# Dynein light chain: antibody Fv substitutions at the VH and VL loops

The target is dynein light chain, a small protein best known as a subunit of the dynein motor complex. The starting design is an antibody Fv, numbered sequentially along each chain.

Target, dynein light chain: MAAYNKAVIKSVDLSDVMQQDAVDVAKEAVSRNVIERDIATYIKAEFDLKYSHTWHCVAGQNHGNYFTYEARHFIHFMLGHLSLLLFKAG

Starting design, VH and VL: VH: QVQLKQSGPGLVQPSQSLSITCTVSGFSLTSYGVHWVRQSPGKGLEWLGVIWYDDSKDYNTPFTSRLSINKDNSKSQVFFKMNSLQSNDTAIYYCARHPTSSGGEEIYWGQGTLVTVSA VL: DILLTQSPVILSVSPGERVSFSCRASQSVLNLLHWYQQRTNGSPRLLIKYADTLVSGIPSRFSGSGSGTDFTLSINSVESEDIADYYCQQTLEWPLTFGAGTKLELK

Predicted structure:
Amino acid sequence: MAAYNKAVIKSVDLSDVMQQDAVDVAKEAVSRNVIERDIATYIKAEFDLKYSHTWHCVAGQNHGNYFTYEARHFIHFMLGHLSLLLFKAG
Amino acid sequence: QVQLKQSGPGLVQPSQSLSITCTVSGFSLTSYGVHWVRQSPGKGLEWLGVIWYDDSKDYNTPFTSRLSINKDNSKSQVFFKMNSLQSNDTAIYYCARHPTSSGGEEIYWGQGTLVTVSA
Amino acid sequence: DILLTQSPVILSVSPGERVSFSCRASQSVLNLLHWYQQRTNGSPRLLIKYADTLVSGIPSRFSGSGSGTDFTLSINSVESEDIADYYCQQTLEWPLTFGAGTKLELK
């Protein structure tokens, strides 16, 4: 949807290349999917395909989460009003 | 331009090991993973495994005990080794670089290595 | 593992005809479904990515549609160079899997 055109990085421990990919993949995911679970599944699947296992993605209301992630493999960003959390743990 | 060029033997005796080298150009092995896929009359196209930019590996479950994928980043080479070949391992073996959804990048395949395991 | 079922096994057509290839997934793969062409003695060649996106350099007579479990590849006017095997592939879940293929041949 057009409502997801602007990305705002909230917290990041991720390379510049992967940050750009996260935003680009998320824009594609929201353009093709409306259900937050499918958006998160899309983003996770694309990062597993490019950047090895295991990535996890949370879309929507994720501000109360706590977890341990692999160093340099975490990003939290907004795409419009959608909150997206993407990280590698495994 | 991106290329993947394969070398290795075409005829293998039963129980022997298969070794194929995939030499890549036009991209860095420190930036992309390289996948291995085989194509056989019995099972068609079958994903075997991948070596990632950071040397981590994923193998399809049936192959975990006999497949080893390694690389040398400075030589732009990926090494595929599979042990204990049998006749049903006769196939064309490919290395490939898979694109991401975010770019205009294409999937690129090696030319294939025909491997025949004599009965 | 996600099973991809392609039908029919063989399509026999005359040049200029419209053809469609079917791929059905055993569970939803969203739009993470891709189509390949393989000519005799060639490596697979990506035609359509993400169900409906034509790859650069592929003729516009090729198109794709579908999402979830049911997908279609179409050629709106078959040319002799299109004689090949066609495969679908999913990238939602590991292991990555392919359909068994549909052979396109001339009558």

The binder lies across the target's helical residues. VL covers the part from Arg32 to Glu46: its Leu30 and Leu32 rest on Tyr42, Tyr50 hydrogen-bonds to Glu46, and Asp52 forms a salt bridge with Arg32. VH covers the part from Leu49 to His53, mainly through Trp52, Tyr53 and Asp58 of CDR-H2. VL Thr91, Trp94 and Leu96 meet Leu49 between the two.

Structures and outcomes here are all computed: each result is a predicted shift in binding, and nothing has been measured. Each trial modifies the parent, meaning the best design so far, and the parent changes only when a trial is predicted to improve on it.

## Trial 1: VL L92W

The L92W variant's binding to the target is predicted to fall far below the parent's. Leu92, in CDR-L3, rests on the target's Thr41. The model does not place Trp92 with confidence, so no new contact can be read. Tryptophan is much bulkier than leucine, and the likely problem is room beside Thr41.

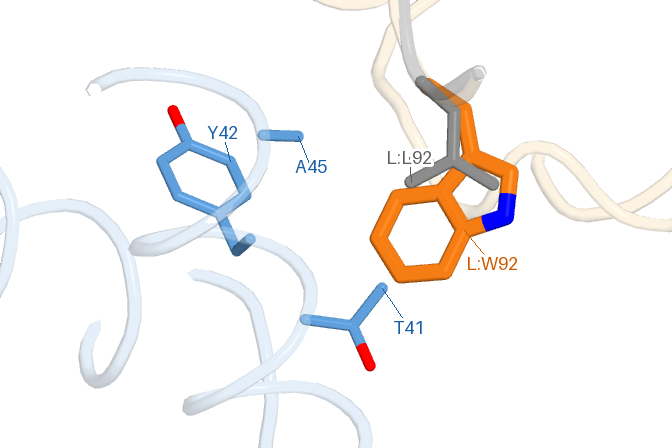
VL L92W laid onto the earlier design's pose, with the old side chain gray, the new one orange and the target's Thr41, Tyr42 and Ala45 blue. Each close-up shows one of several predicted models, with close polar atoms joined by dashes; only those that persist from model to model count as bonds in the text.

## Trial 2: VH Y53R + VL T53S

For the Y53R + T53S variant, we'd expect binding to be weaker than the parent's. VH Tyr53, in CDR-H2, lies against the target's Tyr51, and Arg53 still does. VL Thr53, in CDR-L2, hydrogen-bonds to Arg32, and Ser53 keeps that bond. Since both contacts survive, they don't explain the loss. One possibility is that arginine gives up the pairing of two aromatic rings, but the trial can't separate the two substitutions.

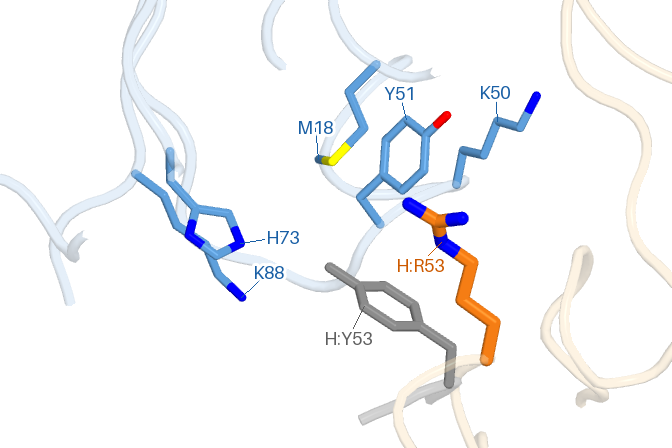
VH Y53R, with the target's Met18, Lys50, Tyr51, His73 and Lys88.

## Trial 3: VL L92Y

The L92Y variant probably binds far less strongly, by prediction. Like Leu92, Tyr92 rests on Thr41. The changes are around it: VL Leu30 loses Tyr42 and VL Trp94 loses its hydrogen bond to His53, while VH Trp52 gains Tyr51 and VL Tyr50 gains Tyr42. The larger side chain may be disturbing its neighbors, as could also be true of tryptophan here.

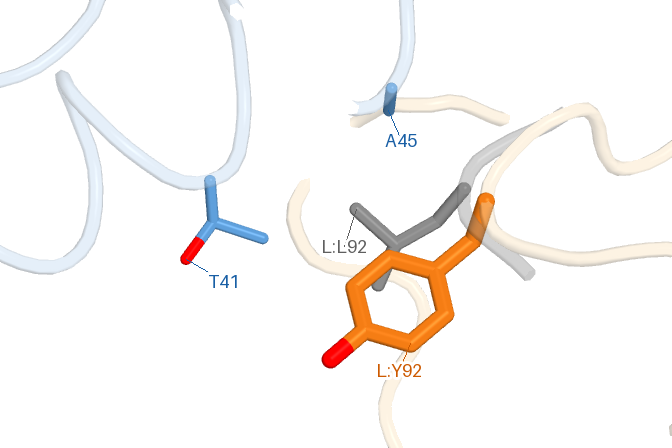
VL L92Y, with the target's Thr41 and Ala45.

## Trial 4: VL L32I + VL T91K

In the L32I + T91K variant, recognition of the target is predicted to be far poorer. Leu32, in CDR-L1, sits on Tyr42, whereas Ile32 sits on Ala45. Thr91, in CDR-L3, touches Leu49, and so does Lys91. VL Leu30 loses both Asp38 and Tyr42, and VL Asn31 loses Arg32. Lysine's charge is a poor match for greasy Leu49, which may contribute, though the two substitutions are not tested apart.

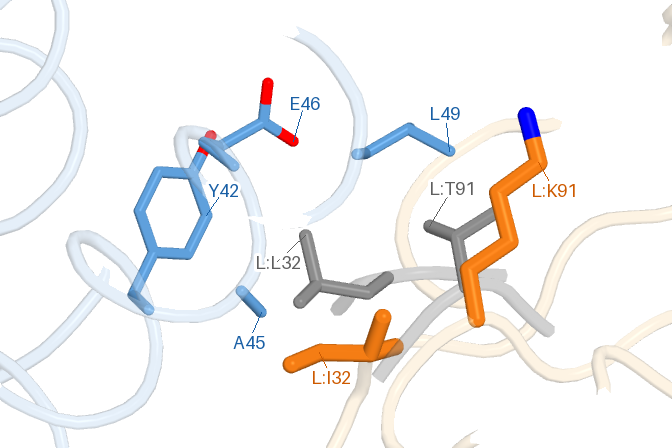
VL L32I and T91K, with the target's Tyr42, Ala45, Glu46 and Leu49.

## Trial 5: VH H98Y

The H98Y variant's binding is predicted to underperform the parent's. His98, in CDR-H3, packs against Leu49, but Tyr98 only grazes it. VL Leu30 also loses Tyr42 and VL Leu92 loses Thr41, while VL Tyr50 picks up Arg32 and Tyr42. Tyrosine is larger than histidine, and the weaker contact with Leu49 suggests that it fits less well.

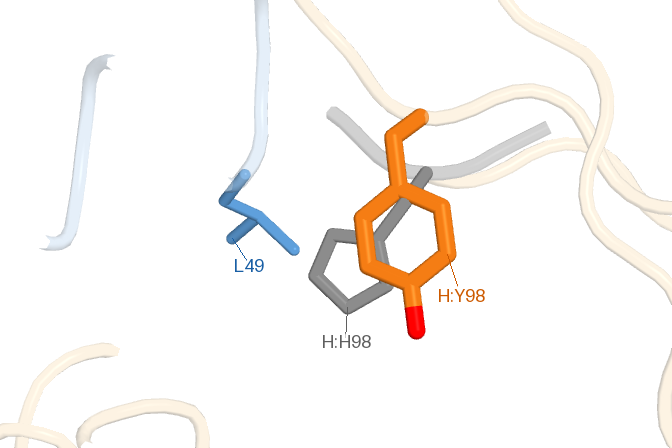
VH H98Y, with the target's Leu49.

## Trial 6: VH W52F

For the W52F variant, we'd expect binding to be stronger than the parent's, so Phe52 is carried forward. Trp52, in CDR-H2, covers Leu49, Lys50 and Ser52. Phe52 keeps Lys50 and Ser52 and trades Leu49 for Tyr51. The gain comes despite losses in VL, where Leu92 no longer packs on Thr41 and Trp94 drops its hydrogen bond to His53. A smaller ring probably suits this spot while still offering an aromatic face to Tyr51.

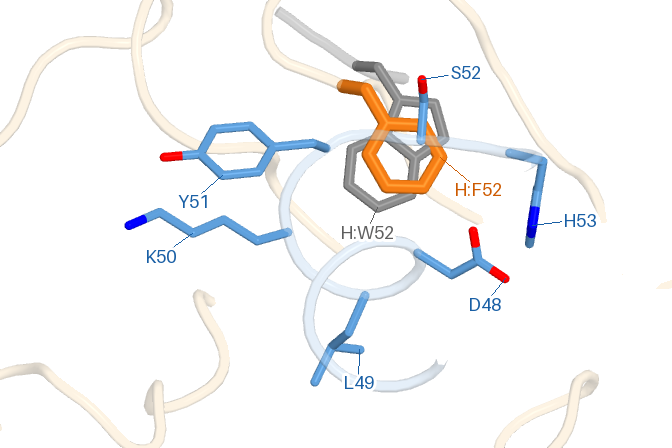
VH W52F, with the target's Asp48, Leu49, Lys50, Tyr51, Ser52 and His53.

## Trial 7: VH F52L + VL L96P

The F52L + L96P variant probably binds far less strongly, as modelled. In the parent, Phe52 covers Lys50, Tyr51 and Ser52, and VL Leu96, in CDR-L3, packs against Leu49. Neither Leu52 nor Pro96 is placed confidently, so their contacts can't be compared. Leucine removes the aromatic ring at position 52, which may matter, but the proline could equally be responsible.

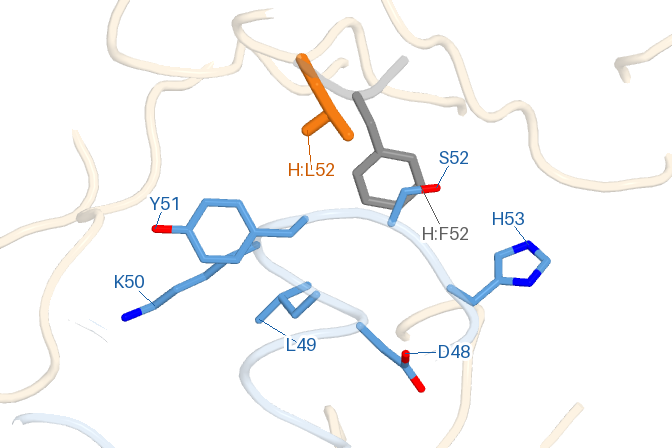
VH F52L, with the target's Asp48, Leu49, Lys50, Tyr51, Ser52 and His53.

## Trial 8: VL L32V

In the L32V variant, recognition of the target is predicted to be poorer. Leu32 packs on Tyr42, while Val32 makes only slight contact with Thr41 and Ala45. Elsewhere, VH Asp54 loses a salt bridge with Lys88, VH Ser101 loses a hydrogen bond to Glu46, and VL Leu30 loses Asp38. Valine is shorter than leucine, which probably explains why it no longer covers Tyr42.

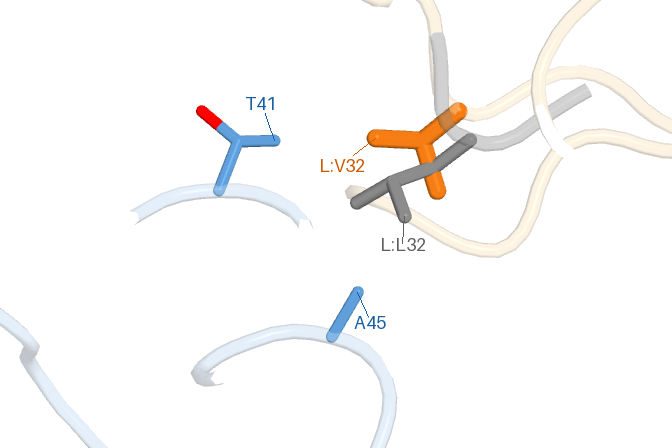
VL L32V, with the old binder laid onto the new pose and the target's Thr41 and Ala45 shown.

## Trial 9: VL L92E

The L92E variant's binding is predicted to fall far short of the parent's. In the present parent Leu92 makes only light contact with Thr41 and Ala45, and Glu92 does the same. The contacts alone therefore don't account for so large a drop. A plausible reason is charge: glutamate brings a negative charge to uncharged neighbors and gains no positive partner.

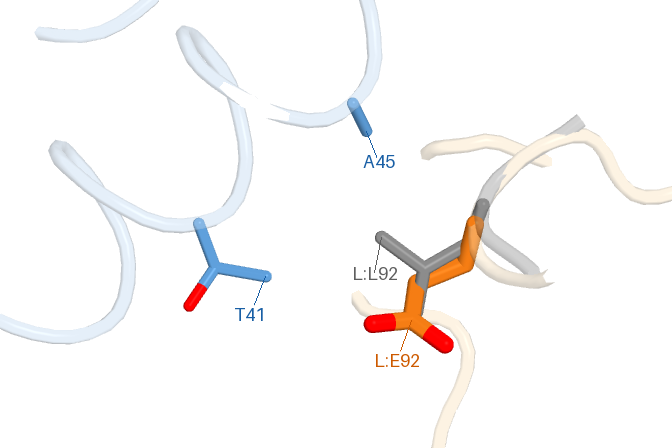
VL L92E, with the target's Thr41 and Ala45.

## Trial 10: VH G33P + VL W94F

For the G33P + W94F variant, we'd expect binding to be stronger than the parent's, and both substitutions are carried forward. VH Gly33, in CDR-H1, just reaches Lys50; Pro33 packs on it. VL Trp94 covers Asp48, Leu49 and His53, while Phe94 keeps only the first two. VH Ser56 gains a hydrogen bond to Ser52, but VH Asp58 loses His53 and VH Asp54 loses its salt bridge with Lys88. Proline's added surface over Lys50 may help; the trial can't divide the credit.

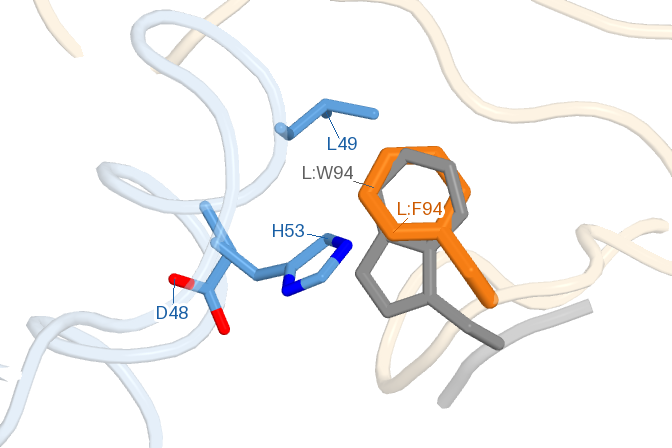
VL W94F, with the target's Asp48, Leu49 and His53.

## Trial 11: VH F52Y + VH S102T

The F52Y + S102T variant probably binds about as strongly, so the parent stays. Tyr52 keeps Phe52's contacts with Lys50, Tyr51 and Ser52, and its side chain adds a hydrogen bond to the backbone of Asp48. Ser102, in CDR-H3, brushes Asp24, as does Thr102. VH His98 gains Leu49, while VH Ser101 loses a hydrogen bond to Tyr42. The new polar contact may simply be offset by that loss.

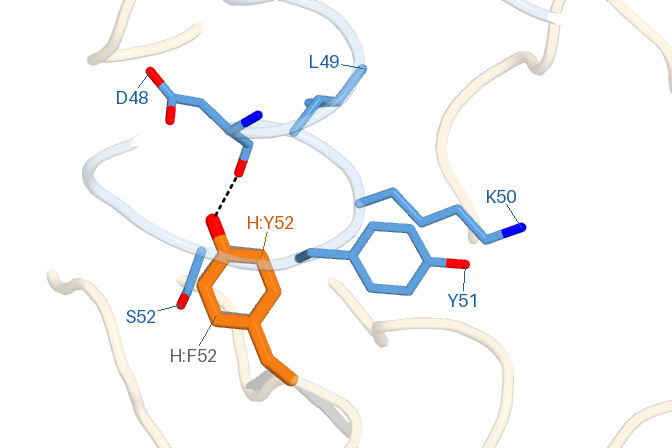
VH F52Y, with the target's Asp48, Leu49, Lys50, Tyr51 and Ser52.

## Trial 12: VH S102F + VL L30M

In the S102F + L30M variant, recognition of the target is predicted to be essentially unchanged, and the parent stays. VH Ser102 scarcely meets Asp24, but Phe102 spreads over Asp21, Val25, Glu46, Phe47 and Lys50. VL Leu30 lies on Asp38 and Thr41; Met30 keeps both and adds Tyr42. VL Asn31 loses Arg32. Much of Phe102's new surroundings is charged, which may be why so much added contact brings no predicted gain.

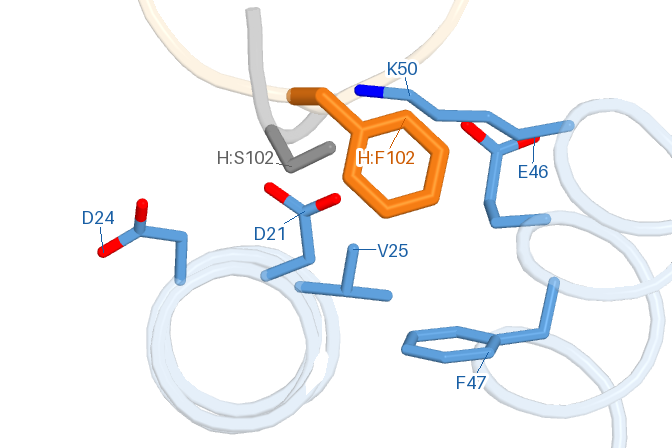
VH S102F, with the target's Asp21, Asp24, Val25, Glu46, Phe47 and Lys50.

## Trial 13: VH G103K

The G103K variant's binding is predicted to parallel the parent's, which is kept. Neither Gly103, in CDR-H3, nor Lys103 holds a steady contact with the target. Small shifts occur elsewhere: VL Leu30 gains Tyr42, while VH Ser101 and VL Asn31 lose it and VL Tyr50 loses Arg32. With no contact of its own to gain or lose, this position probably has little direct say in binding.

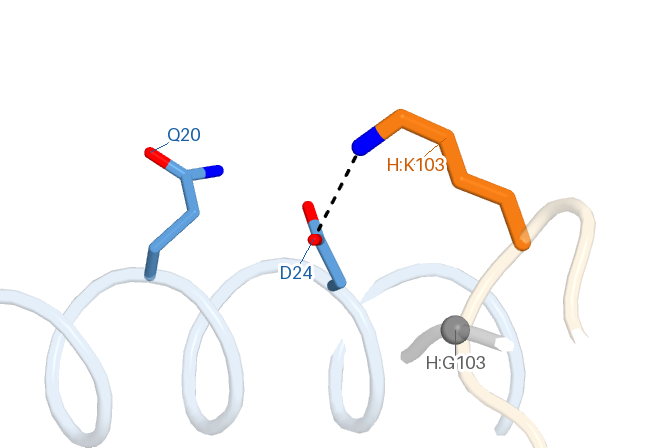
VH G103K, with the old binder laid onto the new pose and the target's Gln20 and Asp24 shown.

## Trial 14: VH S56T + VL Y50M

For the S56T + Y50M variant, we'd expect binding to be weaker than the parent's. VH Ser56, in CDR-H2, hydrogen-bonds to Ser52; Thr56 only packs there. VL Tyr50, in CDR-L2, covers Arg32, Tyr42 and Glu46 and hydrogen-bonds to Glu46. Met50 keeps Arg32, with a hydrogen bond from its backbone, and loses the rest. Methionine has no hydroxyl to replace tyrosine's, a likely part of the loss, though Thr56 may share in it.

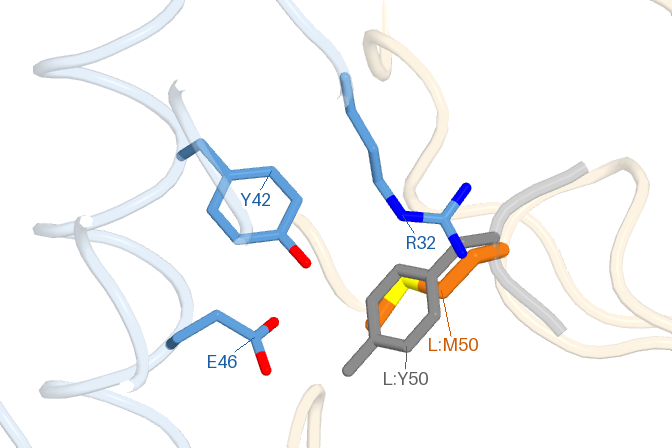
VL Y50M, with the target's Arg32, Tyr42 and Glu46.

## Trial 15: VH T100V

The T100V variant probably binds about as strongly as the parent, which is retained. Thr100, in CDR-H3, packs on Lys50, and Val100 does too. VH Ser102 gains contact with Asp24. The two side chains are close in size, so a neutral prediction is reasonable.

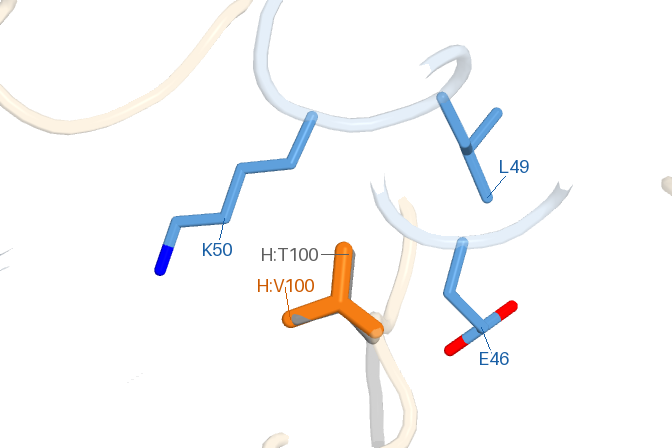
VH T100V, with the target's Glu46, Leu49 and Lys50.

## Trial 16: VH T100V + VL N31T

In the T100V + N31T variant, recognition of the target is predicted to be better, and both substitutions are carried forward. Here Val100 has no steady target contact. VL Asn31, in CDR-L1, packs on Arg32 and Tyr42, while Thr31 barely reaches either. In exchange, VH Asp58 regains its packing and hydrogen bond with His53, and VL Leu30 gains Tyr42. As T100V alone is neutral, N31T or the pairing probably matters more, perhaps because the smaller threonine leaves Leu30 room on Tyr42.

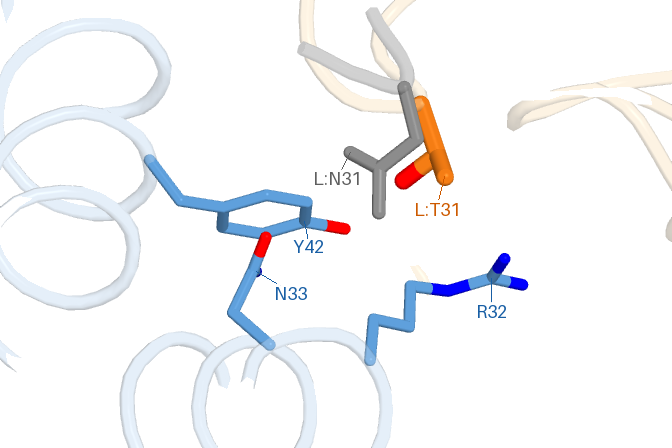
VL N31T, with the target's Arg32, Asn33 and Tyr42.

## Trial 17: VL L30F

The L30F variant's binding is predicted to underperform the parent's. Leu30, in CDR-L1, lies on Asp38, Thr41 and Tyr42, but Phe30 keeps only Thr41. VH Ser56 loses its hydrogen bond to Ser52, VH Asp58 its packing on His53, and VL Leu32 its contact with Glu46. VH Ser101 gains contacts with Tyr42 and Glu46. The rigid, bulkier ring probably fits this groove less well than leucine.

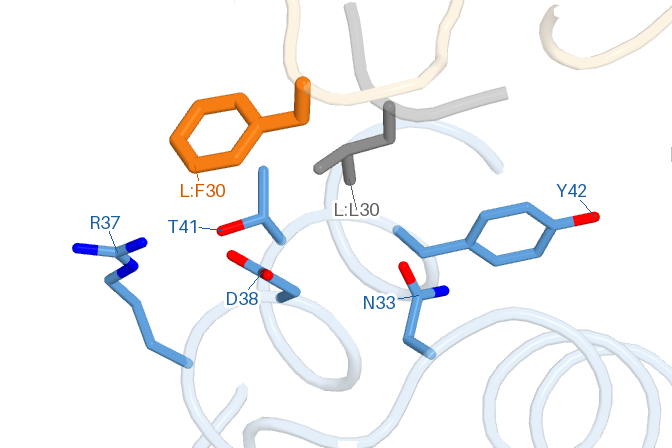
VL L30F, with the target's Asn33, Arg37, Asp38, Thr41 and Tyr42.

## Trial 18: VH P33V + VL L96Y

For the P33V + L96Y variant, we'd expect binding to be weaker than the parent's. VH Pro33 packs on Lys50, and Val33 hardly meets it. VL Leu96 and Tyr96 both pack on Leu49. VH Tyr53 loses Met18, VH Ser56 loses its hydrogen bond to Ser52, and VL Phe94 loses Asp48. Tyrosine's extra bulk may be pushing on neighbors such as Phe94, but either substitution could be to blame.

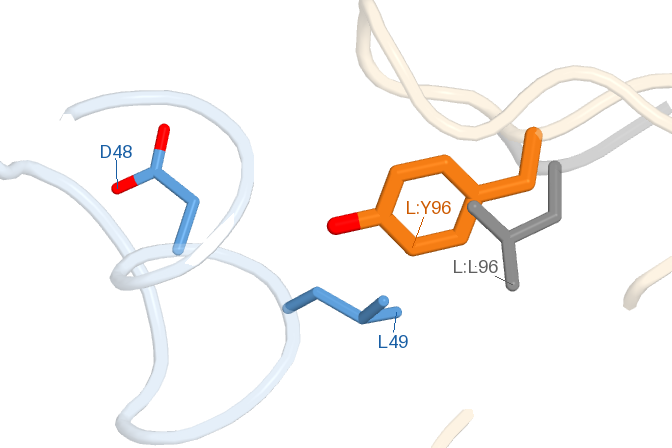
VL L96Y, with the target's Asp48 and Leu49.

## The overall best design

The best design is the parent left by trial 16. It carries VH G33P, W52F and T100V with VL N31T and W94F, and is predicted to bind far more strongly than the starting design. The model is confident of its interface.

Final design, VH and VL: VH: QVQLKQSGPGLVQPSQSLSITCTVSGFSLTSYPVHWVRQSPGKGLEWLGVIFYDDSKDYNTPFTSRLSINKDNSKSQVFFKMNSLQSNDTAIYYCARHPVSSGGEEIYWGQGTLVTVSA VL: DILLTQSPVILSVSPGERVSFSCRASQSVLTLLHWYQQRTNGSPRLLIKYADTLVSGIPSRFSGSGSGTDFTLSINSVESEDIADYYCQQTLEFPLTFGAGTKLELK

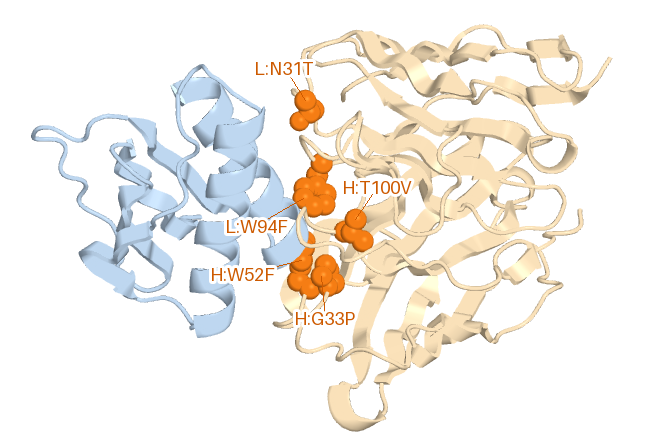
The whole final complex, with the target pale blue, the binder pale orange and the side chains that differ from the start shown as orange spheres.

## What this target wants from a binder

Over Lys50, Tyr51 and Ser52, the predictions favor an aromatic side chain of moderate size at VH 52. Phenylalanine outdoes tryptophan, and tyrosine looks equivalent in a paired trial. Leucine fares badly, though alongside L96P. Nearby, proline at VH 33 covers Lys50 and serine at VH 56 can bond to Ser52; both are reasonable to keep, but neither is tested alone. The same goes for tyrosine at VH 53, against Met18 and Tyr51.

Around Tyr42, the predictions favor leucine at VL 30 and VL 32. Shortening Leu32 to valine or swapping Leu30 for phenylalanine costs binding, while methionine at 30 appears tolerable in combination. VL 92 is the strictest position: tryptophan, tyrosine and glutamate are all predicted to be far worse than leucine, so both bulk and negative charge are best avoided there.

At Arg32 and Glu46, polar and charged partners fit. VL Asp52 pairs with Arg32 and is never varied, and VL Tyr50 both packs on and bonds to Glu46; methionine there looks unfavorable, with some doubt because S56T came with it. Threonine at VL 31 is worth keeping, with the same caution about its partner, T100V.

Leu49 wants compact, mostly uncharged contacts: VL Thr91, Phe94 and Leu96 provide them, and replacements at 91 and 96 appear only in losing pairs. VH His98 is better left alone than enlarged to tyrosine. The tip of CDR-H3, at VH 102 and 103, tolerates change but offers no predicted gain, even when a large aromatic adds many contacts. More contact, on these predictions, is not the same as better binding.